Q: What is the target?

A: An XRE family transcriptional regulator from Gammaproteobacteria, a DNA-binding protein; this sequence may be just one domain of it.

Q: The target reads: MKGSEFYKLMKDNGYNQTTLAVRWGVVRQTIASMCKAEKVDPLYTDAIKAIAFEKQATQLMSVVNLFNSNSEKS

The starting design, a 92-residue minibinder, reads: MSLDDLFARLRARVARGDPGDADEIREIAEEIYAKMGPLFDEADRVLRRIRRAPRGERRPLRRQHRRLIRALERYARKAPEARALIEELARR

Backbone model:
């Protein structure tokens, strides 16, 4: 994964360099270096994919909750 | 009940198209989320542990992390399909 692709996934999932660094327990500069890299370490490629998968699960719950709200009308 | 079974049950109930199944659909989806949450938390913990691990321990931890990510990917691919079916049902 190129650093530019990593950066796009990070932003698309609602993170910036500061908030992602907090989540992963690294300094912001470590994330900034990944965003500029020619190739991101596969470990962090997998880690950003896990964040995307988490968003998919959250989105499923949001739709289920909305569906249940509409069904409460008798 | 496994995540595979839960997703299969969710799809089956949504495919019936009965608005009266709304509580059951919510209960299944909540159980899916409850089982996936610890996997996301474990992936974060393993990632942090790799950073601090001695070199001899990093390869097993990287394999563990990869297994967690592959499991999450398998289940996350099912979520958009289920979401689309629920959205269609809600429009009726």
């Amino acid at each position: 994964m190129k650093g530019s692709e990593f950066y796009k996934l990070m932003k698309d999932n609602g993170y910036n360099q500061t908030t992602l660094a907090v989540r992963w327990g690294v300094v912001r500069q470590t994330i900034a270096s990944m965003c500029k890299a020619e190739k991101v370490d596969p470990l962090y490629t997998d880690a950003i994919k896990a964040i995307a998968f988490e968003k998919q699960a959250t989105q499923l719950m949001s739709v289920v909750n909305l569906f249940n709200s509409n069904s409460e009308k008798s | 009940m496994s995540l595979d079974d839960l997703f299969a049950r969710l799809r089956a109930r949504v495919a019936r198209g009965d608005p009266g199944d709304a509580d059951e659909i919510r209960e299944i989806a909540e159980e899916i989320y409850a089982k996936m949450g610890p996997l996301f938390d474990e992936a974060d913990r393993v990632l942090r542990r790799i950073r601090r691990a001695p070199r001899g321990e990093r390869r097993p931890l990287r394999r563990q992390h990869r297994r967690l990510i592959r499991a999450l990917e398998r289940y996350a691919r099912k979520a958009p399909e289920a979401r689309a079916l629920i959205e269609e049902l809600a429009r009726r």

Where is the site?

A: The binder's second and third helices lie along a largely helical stretch of the target from Asp41 to Asn68, and also reach target Val22 to Val26. Every structure here is computed, and every effect comes from comparing predicted interfaces, with nothing measured. Each mutant is compared with the template, the best design so far.

Q: Binder Met36 touches target Ala57, Arg62 pairs with target Asp41, and Ala76 meets target Phe53. Verdict on M36F, R62N and A76S?

A: Detrimental, as predicted. Phe36 and Ser76 keep the same partners, but neutral Asn62 loses the salt bridge. That may contribute, though the swaps cannot be separated.

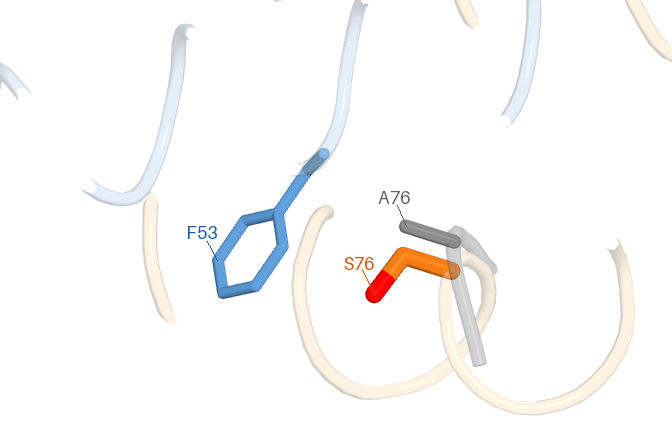
A76S beside target Phe53, with the old side chain gray, the new one orange and target residues blue. In every panel, a dashed line is a polar contact in that particular model; the discussion ignores those that don't recur across predictions.

Q: Binder Arg26 rests against target Val64 and Asn68. Does predicted binding survive R26L intact?

A: Yes, intact. Leucine reaches both residues, suggesting that arginine's hydrocarbon stem serves here and its charge is dispensable. The template stays.

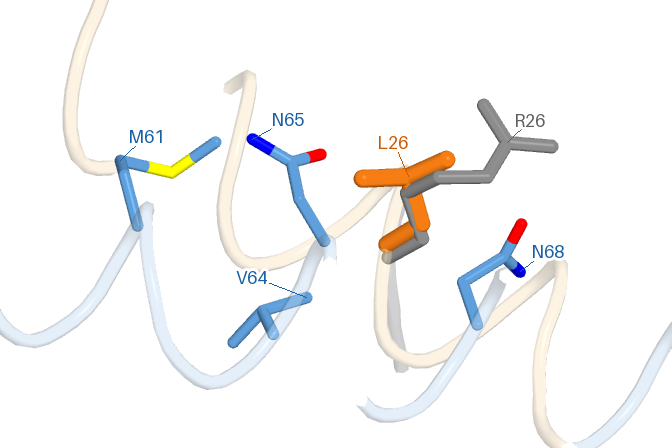
R26L with target Met61, Val64, Asn65 and Asn68.

Q: Binder Arg48 hydrogen-bonds to the backbone of target Val22 and Arg23 and leans on target Trp24. Does R48V disrupt association?

A: No, predicted association is about the same. Valine loses those bonds and only grazes Trp24, so they seem to add little. The swap is not kept.

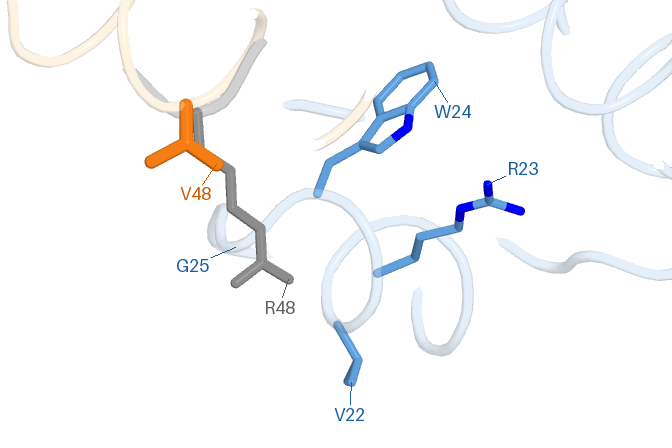
R48V with target Val22, Arg23, Trp24 and Gly25.

Q: Binder Ala79 meets target Gln56 and Leu60, and Ile86 meets target Val63 and Phe67. Verdict on A79T with I86Q?

A: Detrimental in the prediction. Thr79 hydrogen-bonds to Gln56 but leaves Leu60, while Gln86 leaves Phe67 for target Gln59, Leu60 and Val63. Polar groups probably suit this greasy surface poorly.

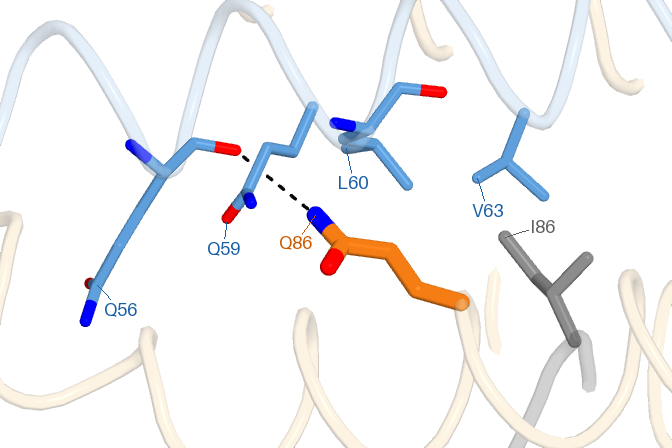
I86Q with target Gln56, Gln59, Leu60 and Val63, the old binder overlaid on the new pose.

Q: Binder Arg26 lies against target Val64 and Asn68, and Ala90 touches target Phe67. Does predicted binding survive R26L with A90M?

A: Yes, and it improves, making this the new template. Leu26 keeps those partners, while Met90 reaches target Leu66 as well as Phe67. Since R26L alone is neutral, the gain likely comes from methionine covering more hydrophobic surface.

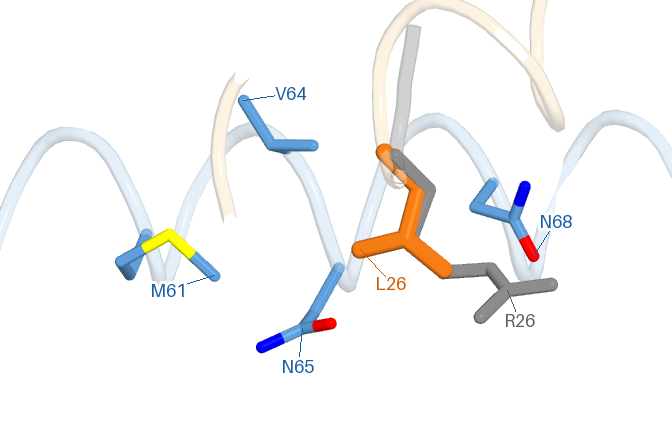
R26L with target Met61, Val64, Asn65 and Asn68.

Q: Binder Ile50 and Arg62 touch target Leu43, Arg62 also pairs with target Asp41, and Arg83 spans target Gln59, Leu60 and Val63. Do I50V, R62Y and R83L disrupt association?

A: Yes, predicted association suffers. Leu83 keeps its partners, Val50 only brushes Leu43, and Tyr62 retains Leu43 without the salt bridge. Losing that charge pair is again a plausible, unproven cause.

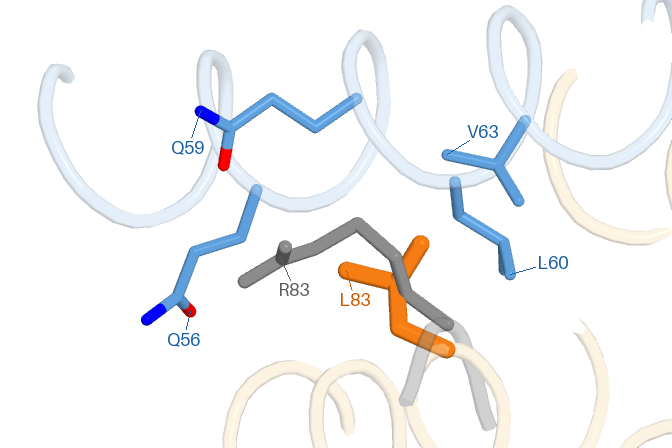
R83L with target Gln56, Gln59, Leu60 and Val63.

Q: Binder Leu10 grazes target Leu60, and Leu26 meets target Val64 and Asn68. Verdict on L10F with L26I?

A: Neutral by prediction, so the template stays. Phe10 settles against Leu60 and Val64, while Ile26 trades Val64 for target Phe67. Hydrophobic contact seems mostly redistributed.

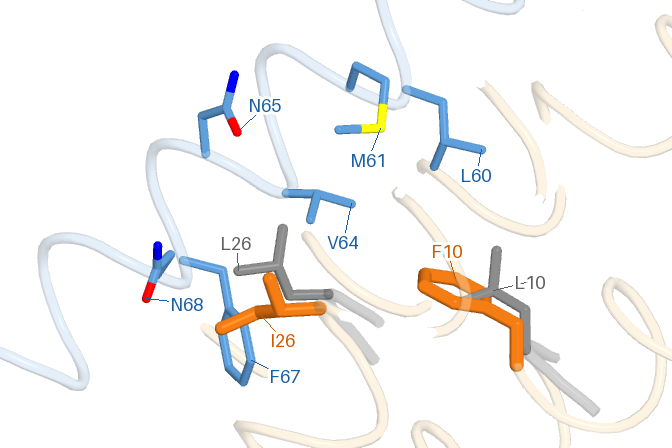
L26I and L10F with target Leu60, Met61, Val64, Asn65, Phe67 and Asn68.

Q: Binder Asp23 hydrogen-bonds to target Asn68 and sits near target Glu72. Binder Ile50 touches target Leu43, and Arg51 contacts target Val26 and the Gly25 backbone. Does predicted binding survive D23G, I50A and R51Q?

A: Yes, and it improves; all three enter the template. Gly23 gives up its hydrogen bond but removes a likely repulsion between acids. Ala50 still reaches Leu43, and Gln51's amide hydrogen-bonds to target Tyr44 and the Trp24 backbone. Either the charge relief or the new bonds could explain the gain.

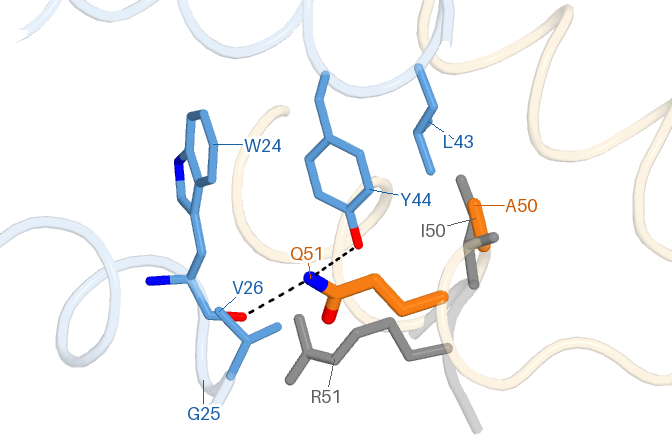
R51Q and I50A with target Trp24, Gly25, Val26, Leu43 and Tyr44.

Q: Binder Phe40 lies against target Phe53 and Glu54, and Leu89 against target Phe67. Do F40N and L89F disrupt association?

A: Yes, in the prediction they do. Phe89 keeps Phe67, but small, polar Asn40 loses Phe53 and only skims target Ala50 and Glu54. The missing ring-to-ring contact is the likelier cause.

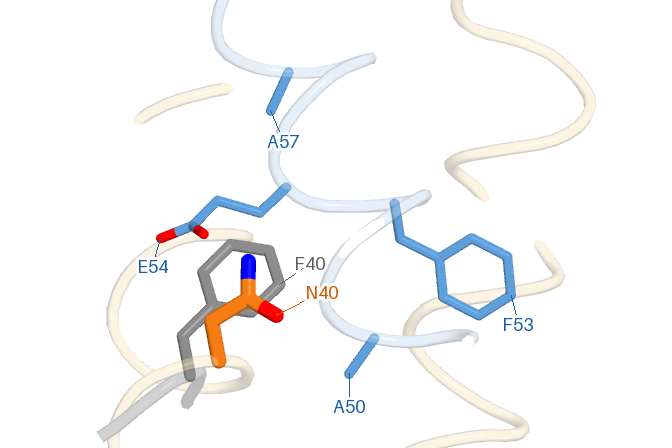
F40N with target Ala50, Phe53, Glu54 and Ala57.

Q: Binder Phe40 and Ala76 both touch target Phe53. Verdict on F40Q with A76F?

A: Predicted to be detrimental. Gln40 hydrogen-bonds to the backbone of target Ala50 but leaves Phe53, while Phe76 meets target Phe53 and Gln56. Both mutants with an amide at binder position 40 fare worse, hinting that it needs nonpolar bulk, though neither isolates it.

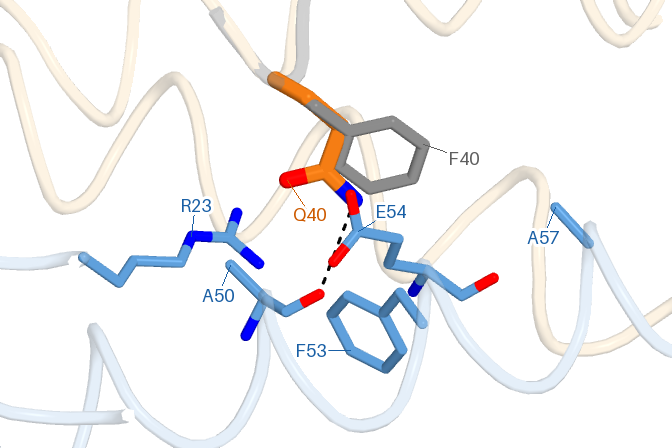
F40Q with target Arg23, Ala50, Phe53, Glu54 and Ala57.

Q: Binder Ala22 touches target Phe67 and Asn68. Binder Tyr33 covers target Ala57 and Met61 and hydrogen-bonds to Thr58, while Glu87 meets target Val63. Does predicted binding survive A22M, Y33R and E87P?

A: No, it weakens greatly. Met22 keeps only Phe67, Arg33 keeps only Met61, and Pro87 shifts to Phe67. Proline lacks the backbone hydrogen a helix needs and may distort this one, which fits binder Leu89 losing target Phe67 and Met90 losing target Leu66. The other swaps may share the blame.

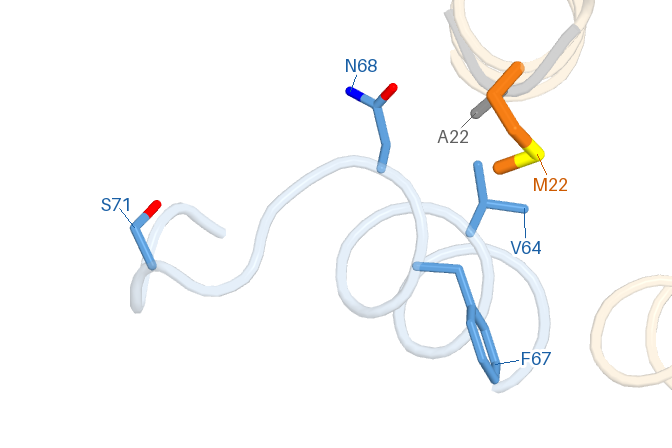
A22M with target Val64, Phe67, Asn68 and Ser71.

Q: Binder Pro80 touches target Gln56. Does P80R disrupt association?

A: No, predicted association is promoted, and this becomes the template. Arg80 still meets Gln56, binder Ala76 now joins it, and binder Arg83 gains target Leu60. Replacing proline may let the third helix settle better against the target.

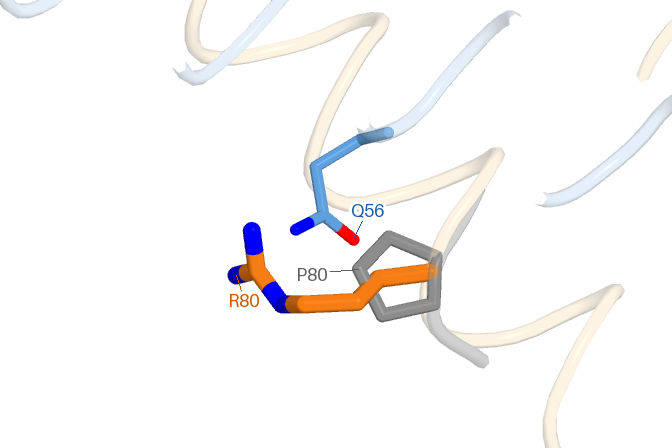
P80R beside target Gln56.

Q: Binder Phe7, in the first helix, only grazes target Leu60. Verdict on F7K?

A: Detrimental, by prediction. Lys7 has no lasting target contact, and binder Leu10 loses Leu60 as contacts shift elsewhere. The ring probably supports the binder's own core, where a charge would fit poorly.

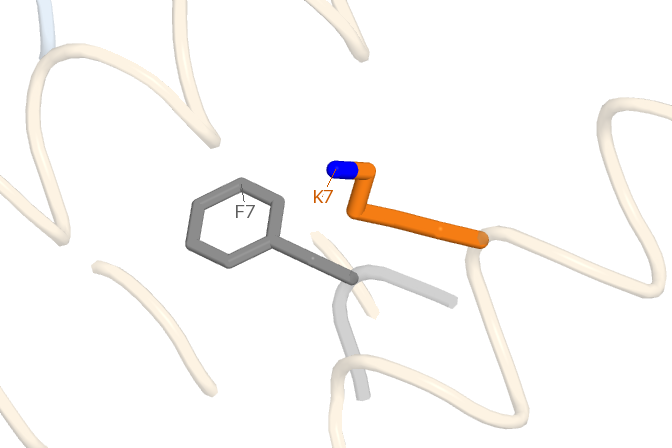
F7K, with the old binder overlaid on the new pose and no target residue near enough to draw.

Q: Binder Pro19 skims target Phe67 and Ser71, and Tyr33 covers target Ala57 and Met61. Does predicted binding survive P19R with Y33L?

A: No, it weakens. Arg19 lies against Phe67 and Leu33 keeps both partners, so their own contacts do not explain the decline. Nearby, binder Leu26 loses target Asn68 and Ala29 loses target Val64, suggesting a shifted second helix.

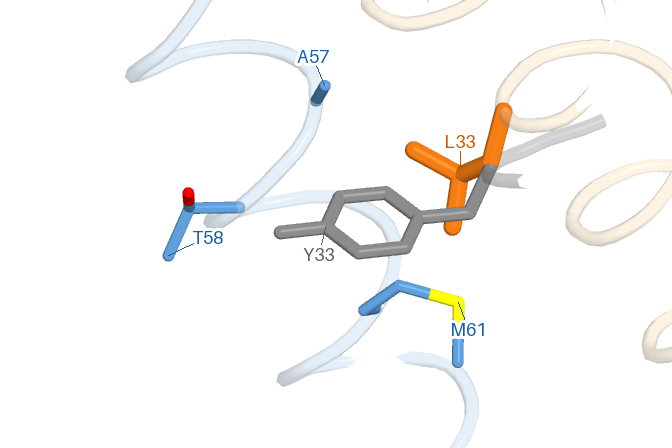
Y33L with target Ala57, Thr58 and Met61.

Q: Binder Arg77 makes no lasting contact with the target. Does R77G disrupt association?

A: No, predicted association is essentially unaffected. Glycine makes no contact either, so this side chain appears unimportant to the interface. The template stays.

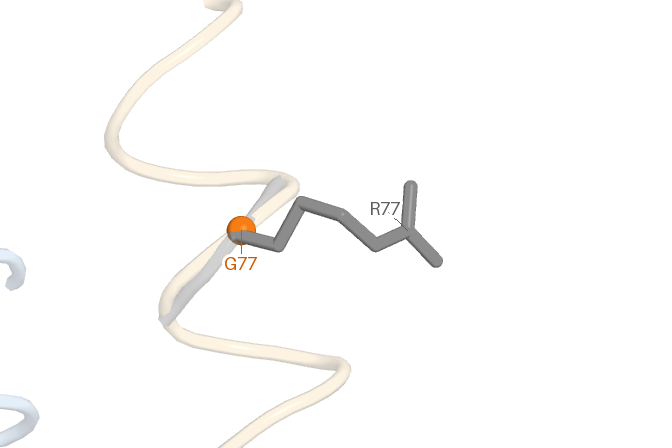
R77G, with no target residue near enough to draw.

Q: Binder Ile25 touches target Val64, Tyr33 covers target Ala57 and Met61, and Ile69 meets target Asp46. Verdict on I25M, Y33L and I69V?

A: Neutral as modelled, and none is kept. Met25 moves to target Phe67, Leu33 holds its partners, and Val69 adds target Phe53. These nonpolar replacements seem to do comparable work, so Y33L need not be costly.

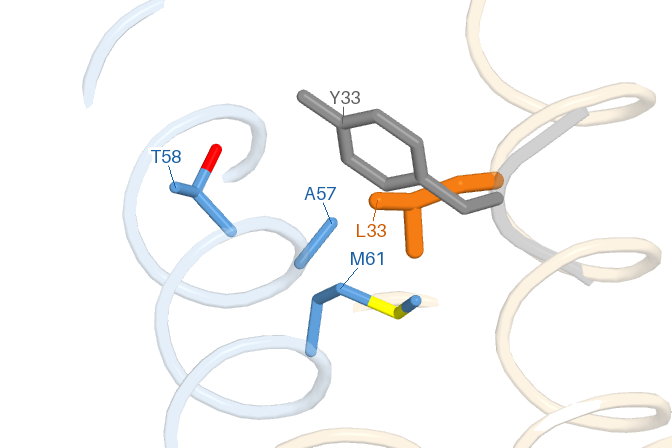
Y33L with target Ala57, Thr58 and Met61.

Q: Binder Glu31 has no regular target partner, and Ile69 meets target Asp46. Does predicted binding survive E31A with I69V?

A: No, it weakens. Ala31 stays clear of the target, while Val69 touches target Asp46, Ala50 and Phe53. These contacts do not explain the loss. Since I69V also appears in a neutral mutant, E31A may act indirectly, but that is uncertain.

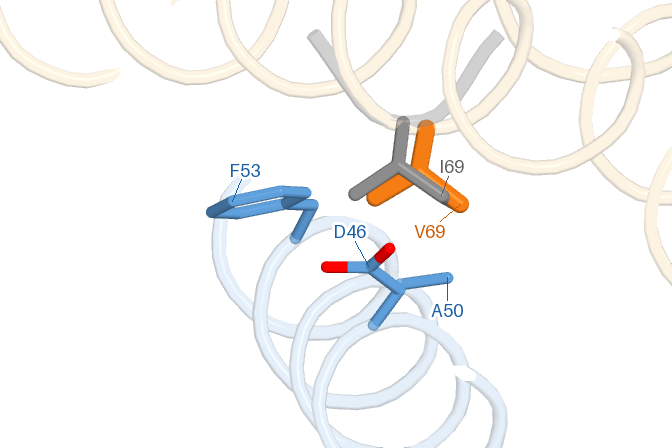
I69V with target Asp46, Ala50 and Phe53.

Q: Binder Arg55 stays clear of the target, and Ile86 meets target Val63 and Phe67. Do R55G and I86L disrupt association?

A: No, predicted association hardly changes, and the template stays. Gly55 makes no contact, and Leu86 adds target Val64. Binder Arg58 replaces Arg62 in the salt bridge to target Asp41, perhaps compensating for it.

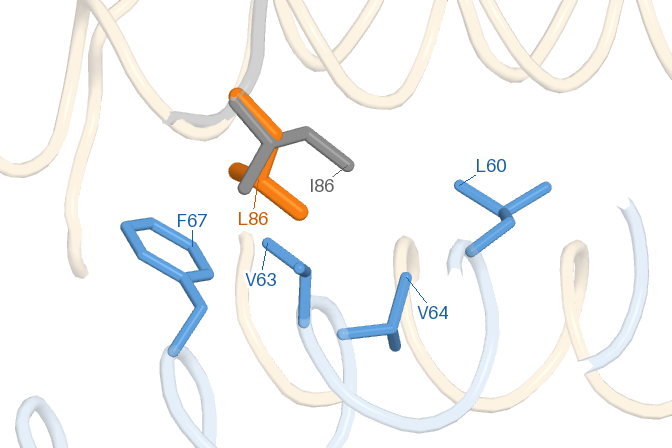
I86L with target Leu60, Val63, Val64 and Phe67.

Q: With binder Ile86 against target Val63 and Phe67, what is the verdict on I86L alone?

A: Neutral in the prediction, so it is not kept. Leucine holds both partners and adds target Val64, suggesting that either branched hydrophobic side chain covers this patch adequately.

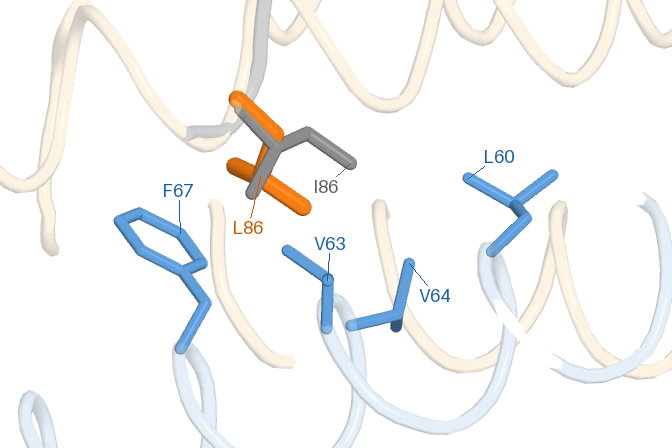
I86L alone, with target Leu60, Val63, Val64 and Phe67.

Q: Which design is best overall?

A: The template carrying D23G, R26L, I50A, R51Q, P80R and A90M. It is predicted to bind far better than the start, with a confidently modelled interface.

Its sequence is: MSLDDLFARLRARVARGDPGDAGEILEIAEEIYAKMGPLFDEADRVLRRAQRAPRGERRPLRRQHRRLIRALERYARKAREARALIEELMRR

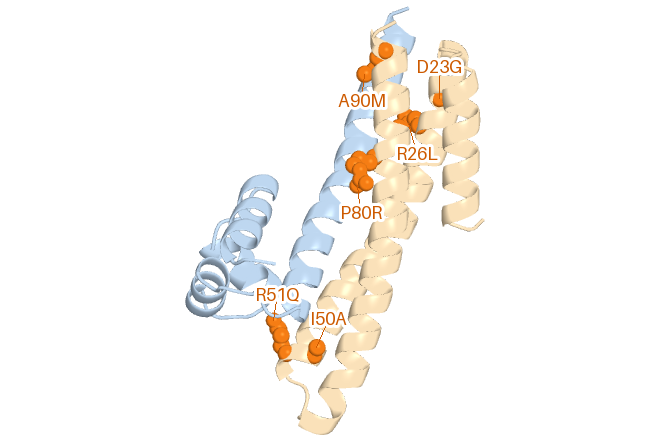
The final complex, with the target pale blue, the binder pale orange and side chains that differ from the start as orange spheres.

Q: What does this target want from a binder?

A: The predictions favor nonpolar cover along target Leu60, Val63, Val64, Leu66 and Phe67, supplied by binder Leu26, isoleucine or leucine at 86, Leu89 and a long Met90. Mid-interface, they favor binder Phe40 against target Phe53, tyrosine or perhaps leucine at binder position 33 over target Ala57 and Met61, and arginine over proline at binder position 80, beside target Gln56.

At the more polar end, the favored design pairs binder Arg62 and Arg66 with target Asp41 and Asp46, and binder Asp44 with target Arg23, though none is tested alone. Binder Leu47 lies against target Trp24, Leu43 and Tyr44, beside the hydrogen-bonding amide of binder Gln51.

The predictions disfavor lysine in place of binder Phe7. Less certainly, because the swaps come in groups, they argue against amides at binder positions 40 and 86, proline at 87, an acid facing target Glu72, and leaving target Asp41 without a positive partner.